# Shaping a minibinder for a bacterial ferredoxin

A loop proline marks this site on the target, a 4Fe-4S ferredoxin from Bacillota. The site also offers an aspartate, arginines and a patch of isoleucines and tyrosines.

Target sequence: MVGHSELKDRSEATTSTADQDQRFSVERWATARGSWTLFPELCKGCGLCIERCPVDVIKWSPELGAYGTNRVTVKAEGCITCKICAYYCPDAAISVTVR

Starting minibinder, 75 residues: PLFPINLFEILRYGAEYSESELRSMIEEVGDREMWRIISRHNLRKARKMAKDPKTAKEGERMILGAKAALRILNQ

Here is the predicted structure of the unmutated complex.
């Protein structure tokens, strides 16, 4: 099991299997002050994080989620790591870390 | 948490509060630079909304709210 390396800066994510050994996918973007992480298997596509992002950097992904519903993604270069999206996510699908 | 509530209230209705009320609401949030970044972003967004007839009323209200926040934050 091998995580992906970083590719390029803008809007690219590193995808890896992060939980126990293999089950949960993790998509992590580097931000200026930390990271923005999605657990796609937890995202139910409710869109609340899009509505609550005060800098409007969360958007619908062109890819569907694990349940065939919409899922979100981030324009990480504009993310200020305020954690509002993680606070409001009803499914805990978003984690925001500040370094 | 007070941060998300105060943020949305100020951005949408900030012009309806006195300066002392706004200062109190902003004081409850510890990261003034984060608030400046958010307020400047929303001012730009609101100006674009004000040019679109479908969102002009909300855009004009948000312009006033963002300016009110920035007035306090830049003192």
């Amino acid at each position: 099991m091998v995580g992906h390396s970083e590719l390029k800066d803008r809007s690219e994510a590193t995808t890896s299997t992060a939980d126990q050994d293999q089950r949960f996918s993790v998509e992590r973007w580097a931000t200026a002050r930390g990271s923005w992480t999605l657990f796609p298997e937890l995202c139910k596509g409710c869109g609340l994080c899009i509505e609550r992002c005060p800098v409007d950097v969360i958007k619908w992904s062109p890819e569907l989620g694990a349940y065939g519903t919409n899922r979100v993604t981030v324009k990480a270069e504009g993310c200020i790591t305020c954690k509002i999206c993680a606070y409001y996510c009803p499914d805990a699908a978003i984690s925001v870390t500040v370094r | 948490p007070l941060f998300p509530i105060n943020l949305f209230e100020i951005l949408r209705y900030g012009a309806e509060y006195s300066e002392s009320e706004l200062r109190s609401m902003i004081e409850e949030v510890g990261d003034r630079e984060m608030w400046r970044i958010i307020s400047r972003h929303n001012l730009r967004k609101a100006r674009k909304m004000a040019k679109d007839p479908k969102t002009a009323k909300e855009g004009e209200r948000m312009i006033l709210g963002a300016k009110a926040a920035l007035r306090i934050l830049n003192q």

All structures and effects on binding described here are computed, not measured.

At the start, the binder's first helix places F3 against target I84, P4 against target Y87 and Y88, L7 against the proline, P54, and F8 against target R52. On its third helix, M34 meets target I80 and C82, and I38 meets target P54 and I80. Binder H41, N42 and K45 make polar contacts along target P54, V55 and D56. Each new design is made from, and compared with, the best so far, called the working design.

## The two helices facing the target

Are F3I, L7Q and F8M together harmful or helpful to the complex?

Result: Very harmful, by prediction. The original side chains rest on target I84, P54 and R52, and the variant cannot be placed reliably. Polar glutamine may suit the proline ring less well than leucine, but no swap is tested alone.

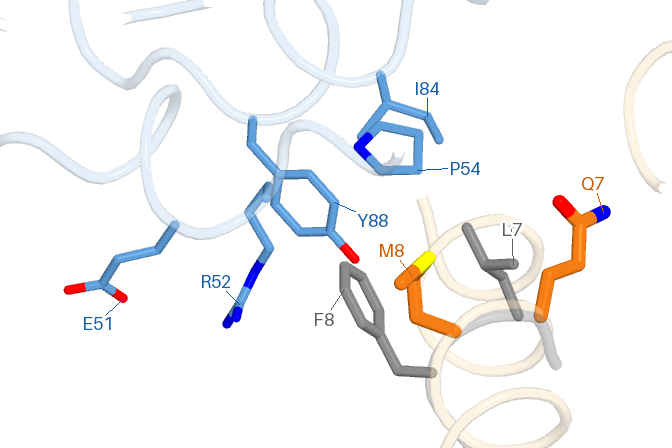
F8M and L7Q on the earlier pose near target E51, R52, P54, I84 and Y88, with old side chains gray, new ones orange and target residues blue. Only one of the repeated predictions is pictured each time, with dashes for its possible hydrogen bonds; the description keeps to bonds found in a majority of the models.

What consequence do F8Y, M34H and I37F have for binding?

Result: Predicted binding becomes much weaker, with no dependable pose. Binder F8 lies against target R52, M34 covers target I80 and C82, and I37 grazes I80. A polar histidine or a bulkier phenylalanine could fit that nonpolar patch poorly.

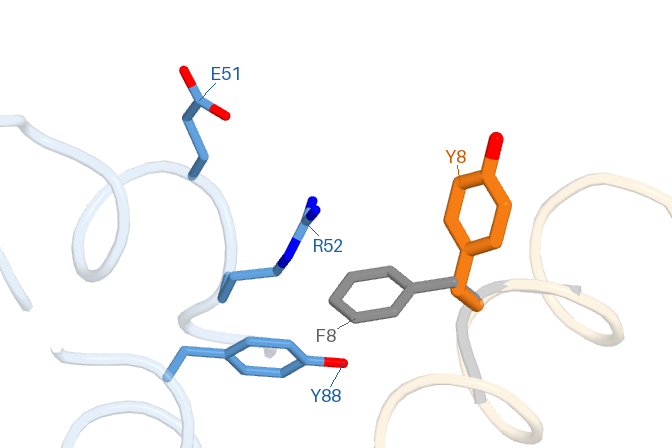
F8Y on the earlier pose, with target E51, R52 and Y88.

Would a design with P4I, L7H and F8E bind less well than the working design?

Result: Yes, it is predicted to bind less well, and its placement is uncertain. Glutamate might in principle pair with target R52, but the swaps also replace the side chains resting on target Y87, Y88 and P54, which may cost more.

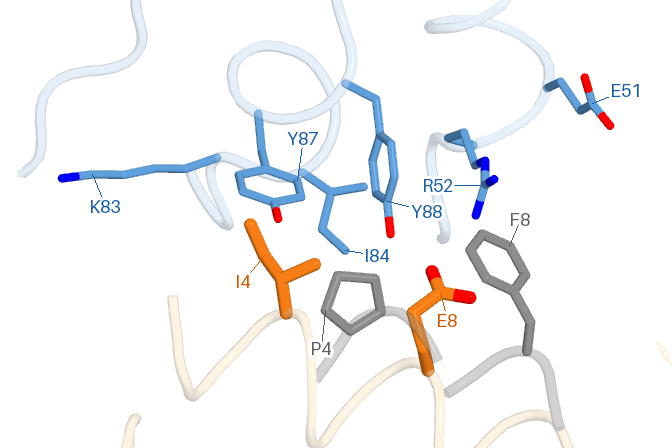
P4I and F8E, with target E51, R52, K83, I84, Y87 and Y88.

What would you expect P1M and K45R to do to binding strength?

Result: Probably weaken it. Binder P1 has no steady contact, while K45 forms a salt bridge with target D56. Arginine keeps the charge but changes its reach and shape, which may matter, though the variant has no reliable pose to show it.

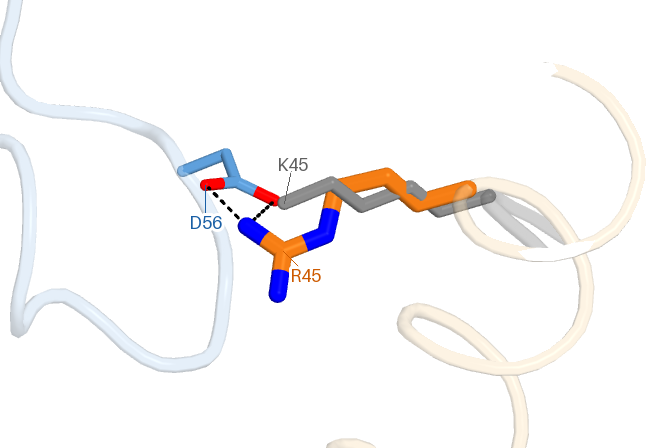
K45R beside target D56.

## Around the target's proline

Are F8M, Y17F and K57R harmful or helpful to the complex?

Result: Helpful, by prediction, and all three enter the working design. Where binder F8 lies against target R52, M8 lies against P54, and flexible methionine may mould well to that ring. Binder P4 loses its contact with target Y87. Binder positions 17 and 57 make no steady contact, but their share cannot be separated.

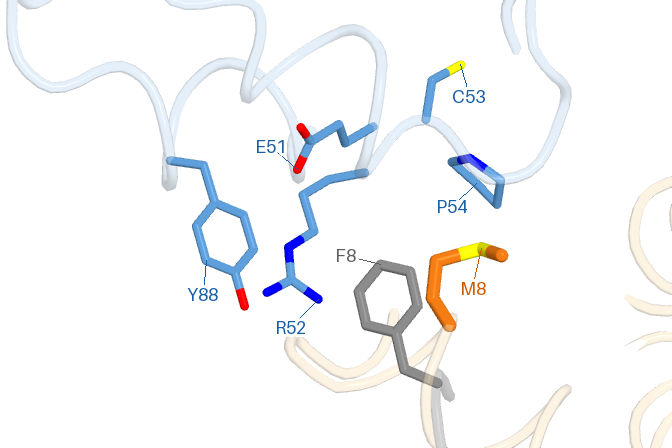
F8M, with target E51, R52, C53, P54 and Y88.

How do L2M and I38Y affect binding?

Result: Modelled binding becomes much weaker, and no clear pose emerges. Binder L2 only brushes target K83, whereas I38 sits against target P54 and I80. A tyrosine ring may be too large for that space.

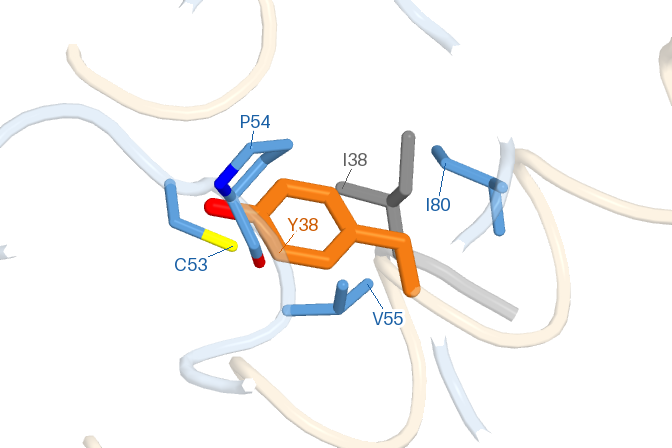
I38Y on the earlier pose, with target C53, P54, V55 and I80.

Would the L2F, M8L and I38F variant bind less well than the working design?

Result: Yes, far less well in the prediction, without a trustworthy pose. Binder M8 and I38, both on target P54, are replaced. Another failure with a ring at 38 suggests crowding, although both designs also alter binder L2.

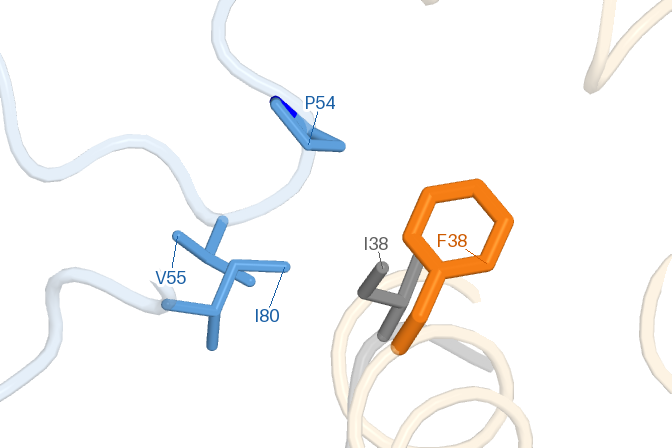
I38F on the earlier pose, with target P54, V55 and I80.

What, if anything, should L7A do to binding strength?

Result: It is expected to weaken it. Binder L7 rests on target P54, while alanine only skims target I84. This lone swap suggests that leucine's longer nonpolar side chain helps cover the proline.

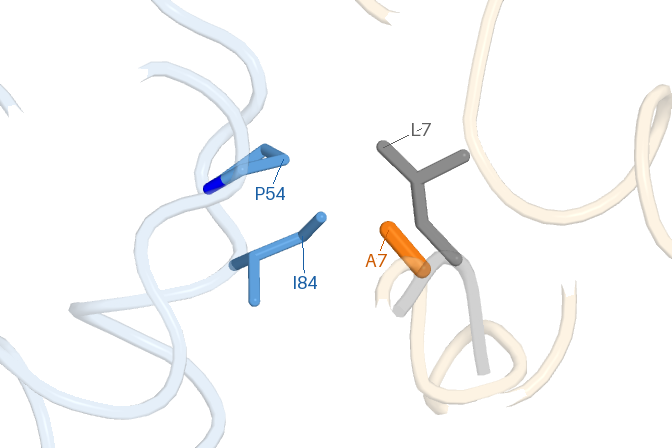
L7A, with target P54 and I84.

## The nonpolar patch and its neighbours

Do P4L, M8F and W35I harm or help the complex?

Result: Neither; the prediction is roughly neutral, and the swaps are not kept. Binder L4 reaches target C82 and I84, where P4 by now has no steady contact. F8 stays on target P54, and position 35 stays out of contact. Binder I5 gains packing on target I84, and binder E9 and Y13 gain hydrogen bonds to target Y88 and R52, but N42 loses its bond to the target's P54 backbone. Gains and losses may cancel.

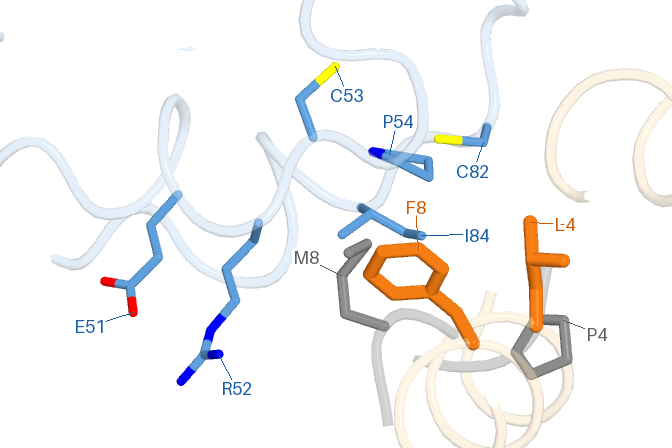
M8F and P4L, with target E51, R52, C53, P54, C82 and I84.

What consequence do M8H and D31K have for binding?

Result: Computed binding becomes much weaker, leaving the pose unresolved. Binder D31 forms a salt bridge with target R33, so lysine would put like charges together. Histidine also makes the contact with target P54 more polar. Either could be responsible.

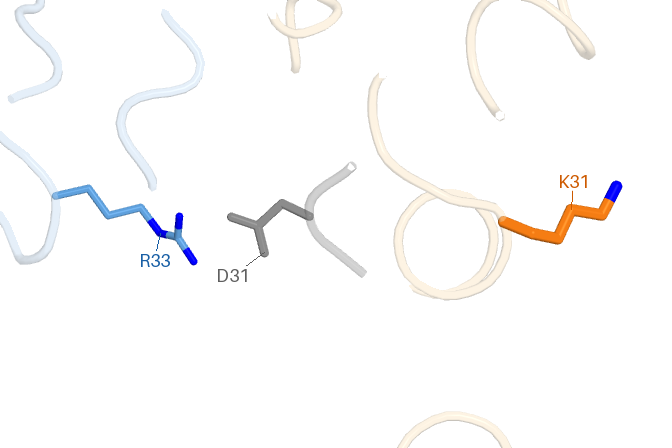
D31K on the earlier pose, beside target R33.

Would L2F, L7V and M34F leave the binder holding on less well?

Result: Yes, far less well by prediction, and the variant has no settled placement. Valine shortens a side chain on target P54, while rigid rings replace the methionine on target I80 and the leucine near target K83. Lost reach and crowding are both plausible.

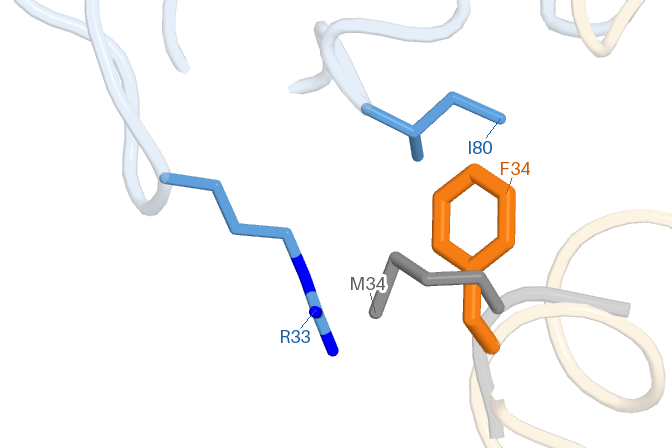
M34F on the earlier pose, with target R33 and I80.

What would you expect from P4L and W35I?

Result: Much stronger predicted binding, and both swaps are kept. Binder L4 meets target I84, as P1 and I5 now do, and binder M34 gains target C82. This nonpolar packing seems to outweigh the lost hydrogen bond from binder N42 to target P54. Position 35 has no steady contact but may act indirectly. The earlier neutral design differs from this one only by M8F, so methionine is favored at 8 in this setting.

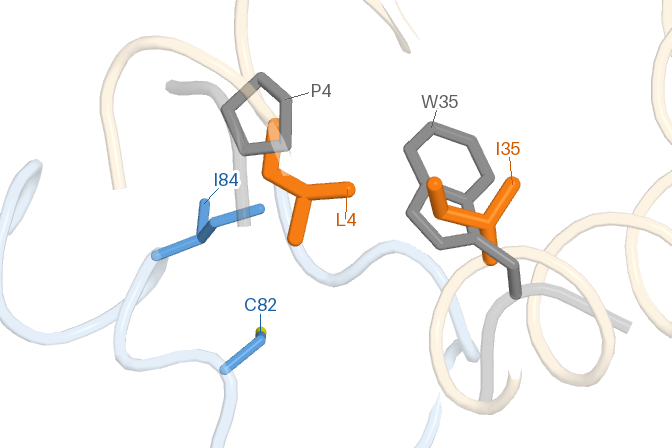
P4L and W35I, with target C82 and I84.

## The binder's N-terminal end and outlying positions

Is A69I harmful or helpful to the complex?

Result: Harmful, by prediction. This position in the binder's fourth helix has no steady target contact with either side chain, so the contacts do not explain the loss.

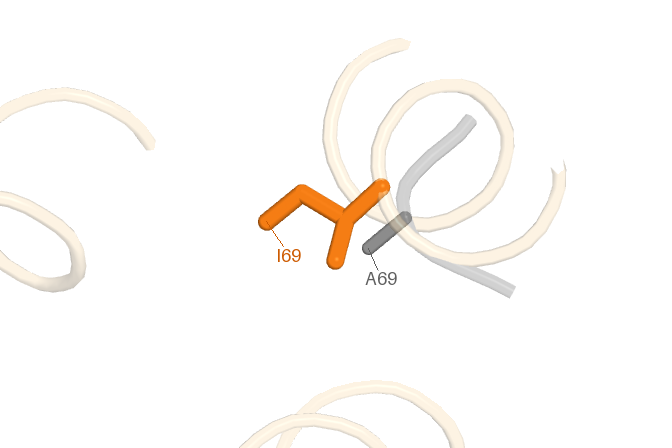
A69I, with no target residue close enough to draw.

What does L2F do to binding?

Result: Predicted binding becomes weaker. In the working design, binder L2 leans on target Y87, and phenylalanine loses that contact. The ring apparently cannot settle where leucine does, even with an aromatic partner available.

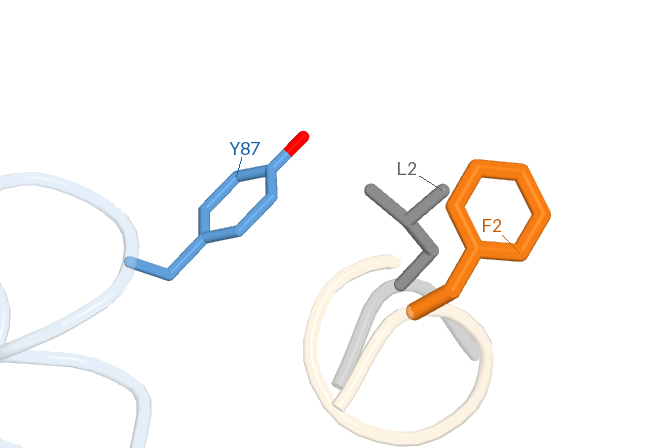
L2F, with target Y87.

Would the E9Q variant bind less well than the working design?

Result: Yes, far less well as modelled, with no reliable pose. Binder E9 only grazes target Y88, which hardly explains so large a loss. Glutamine is similar in size, so the negative charge may be what matters.

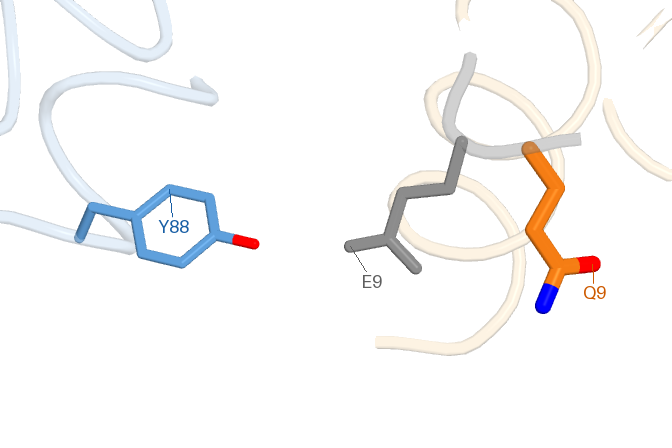
E9Q on the earlier pose, with target Y88.

What is P1T likely to do to binding strength?

Result: Weaken it, the prediction says. Binder P1 nestles against target K83, I84 and Y87. Threonine keeps K83 and I84 and adds a hydrogen bond to the target's C82 backbone, but loses Y87. The new bond seems not to repay the lost ring packing.

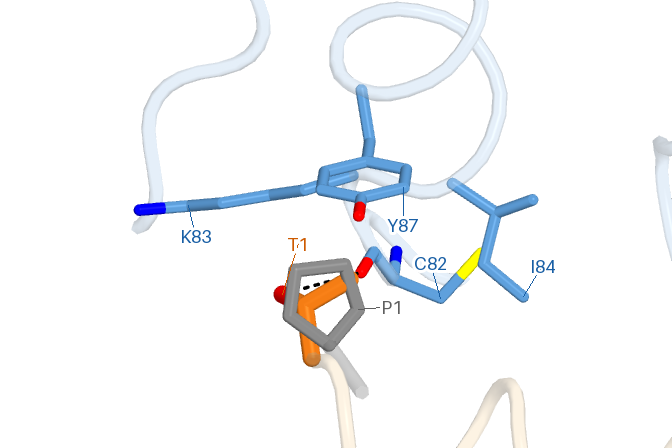
P1T, with target C82, K83, I84 and Y87.

Are I5E and M34F harmful or helpful?

Result: Very harmful in the computed complex, whose arrangement becomes uncertain. Binder I5 sits among target I84, Y87 and Y88, where burying a charge would probably be costly. M34F again puts a ring by target I80 and C82, though its own effect is not isolated.

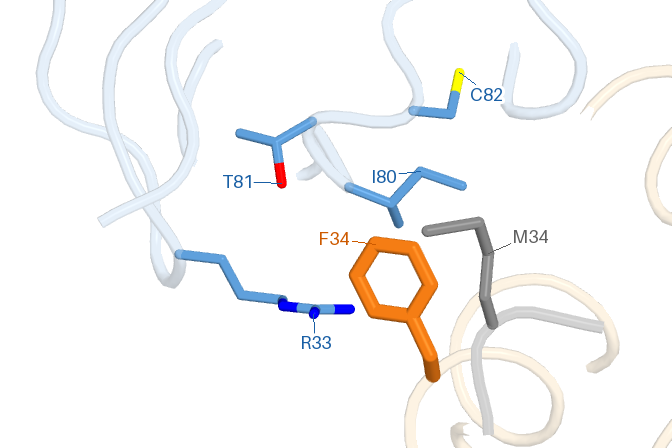
M34F, with target R33, I80, T81 and C82.

What consequence does S39V have for binding?

Result: Predicted binding becomes stronger, and V39 joins the working design. Neither side chain contacts the target steadily. Yet binder R12 gains a hydrogen bond to the target's C53 backbone and a salt bridge with D56, and binder N42 regains its bond to target P54. Valine may subtly shift how the binder's helices sit.

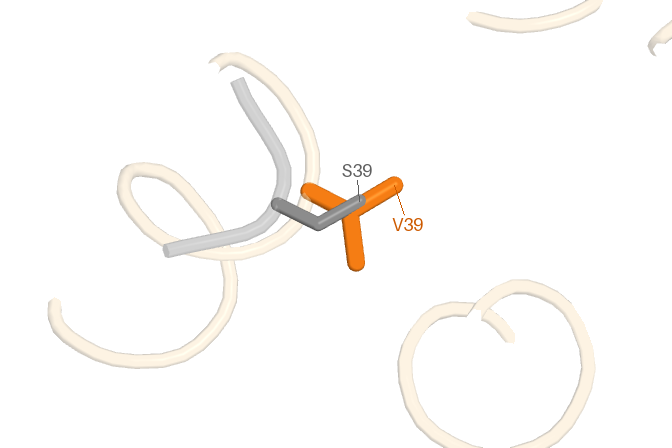
S39V, with no target residue close enough to draw.

Would the E16G variant bind less well than the working design?

Result: Yes, less well by prediction. This binder loop position has no steady contact before or after. Binder P1 and L2 gain packing on target I84 and Y87, but R12 loses its links to target C53 and D56. Glycine may loosen the loop and so unsettle R12.

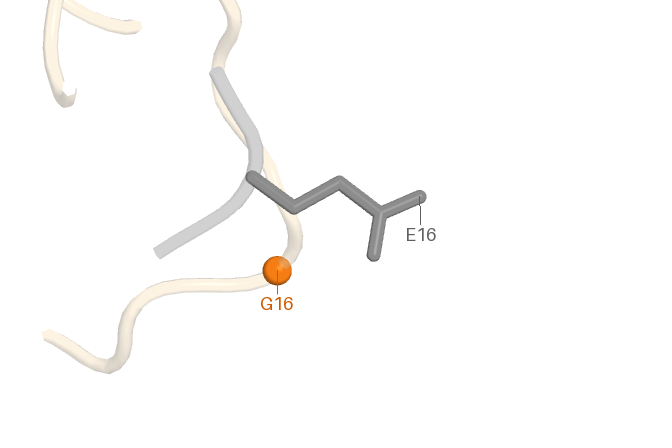
E16G, with no target residue close enough to draw.

## The whole interface

The best design carries P4L, F8M, Y17F, W35I, S39V and K57R. It is predicted to bind far better than the start, and its interface is modelled with confidence.

Final sequence: PLFLINLMEILRYGAEFSESELRSMIEEVGDREMIRIIVRHNLRKARKMAKDPKTAREGERMILGAKAALRILNQ

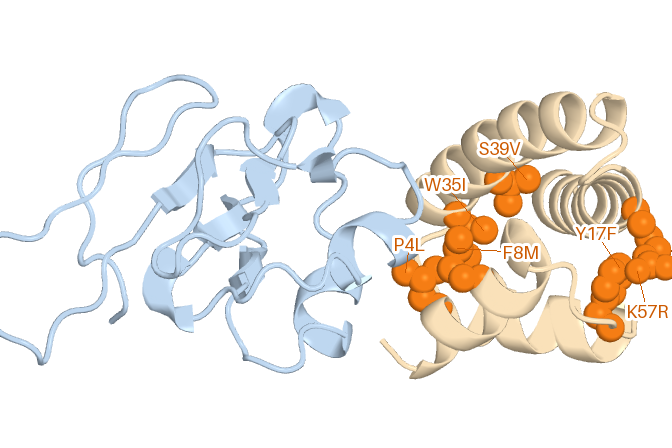
The final complex, with the target pale blue, the binder pale orange and side chains that differ from the start as orange spheres.

What does this target want from a binder?

The predictions favor nonpolar, non-aromatic side chains over the target's hydrophobic surface. Binder P1, L4 and I5 cover the patch formed by target C82, I84, Y87 and Y88. Binder M8 and I38 rest on target P54, while M34, I37 and I38 gather around target I80.

Polar partners are favored along the target loop from C53 to D56. Binder R12 and K45 supply positive charges for D56, H41 hydrogen-bonds to it, and R12 and N42 bond to the loop's backbone. Elsewhere, binder D31 pairs with target R33 and binder Y13 lies against target R52. Valine is preferred to serine at binder position 39, despite making no steady contact.

Among binder swaps, the predictions disfavor phenylalanine at 2 or 8, threonine at 1, alanine at 7, glutamine at 9, glycine at 16 and isoleucine at 69. Rings at 34 or 38, a negative charge at 5 and a reversed charge at 31 also look best avoided, though that evidence comes only from combined swaps.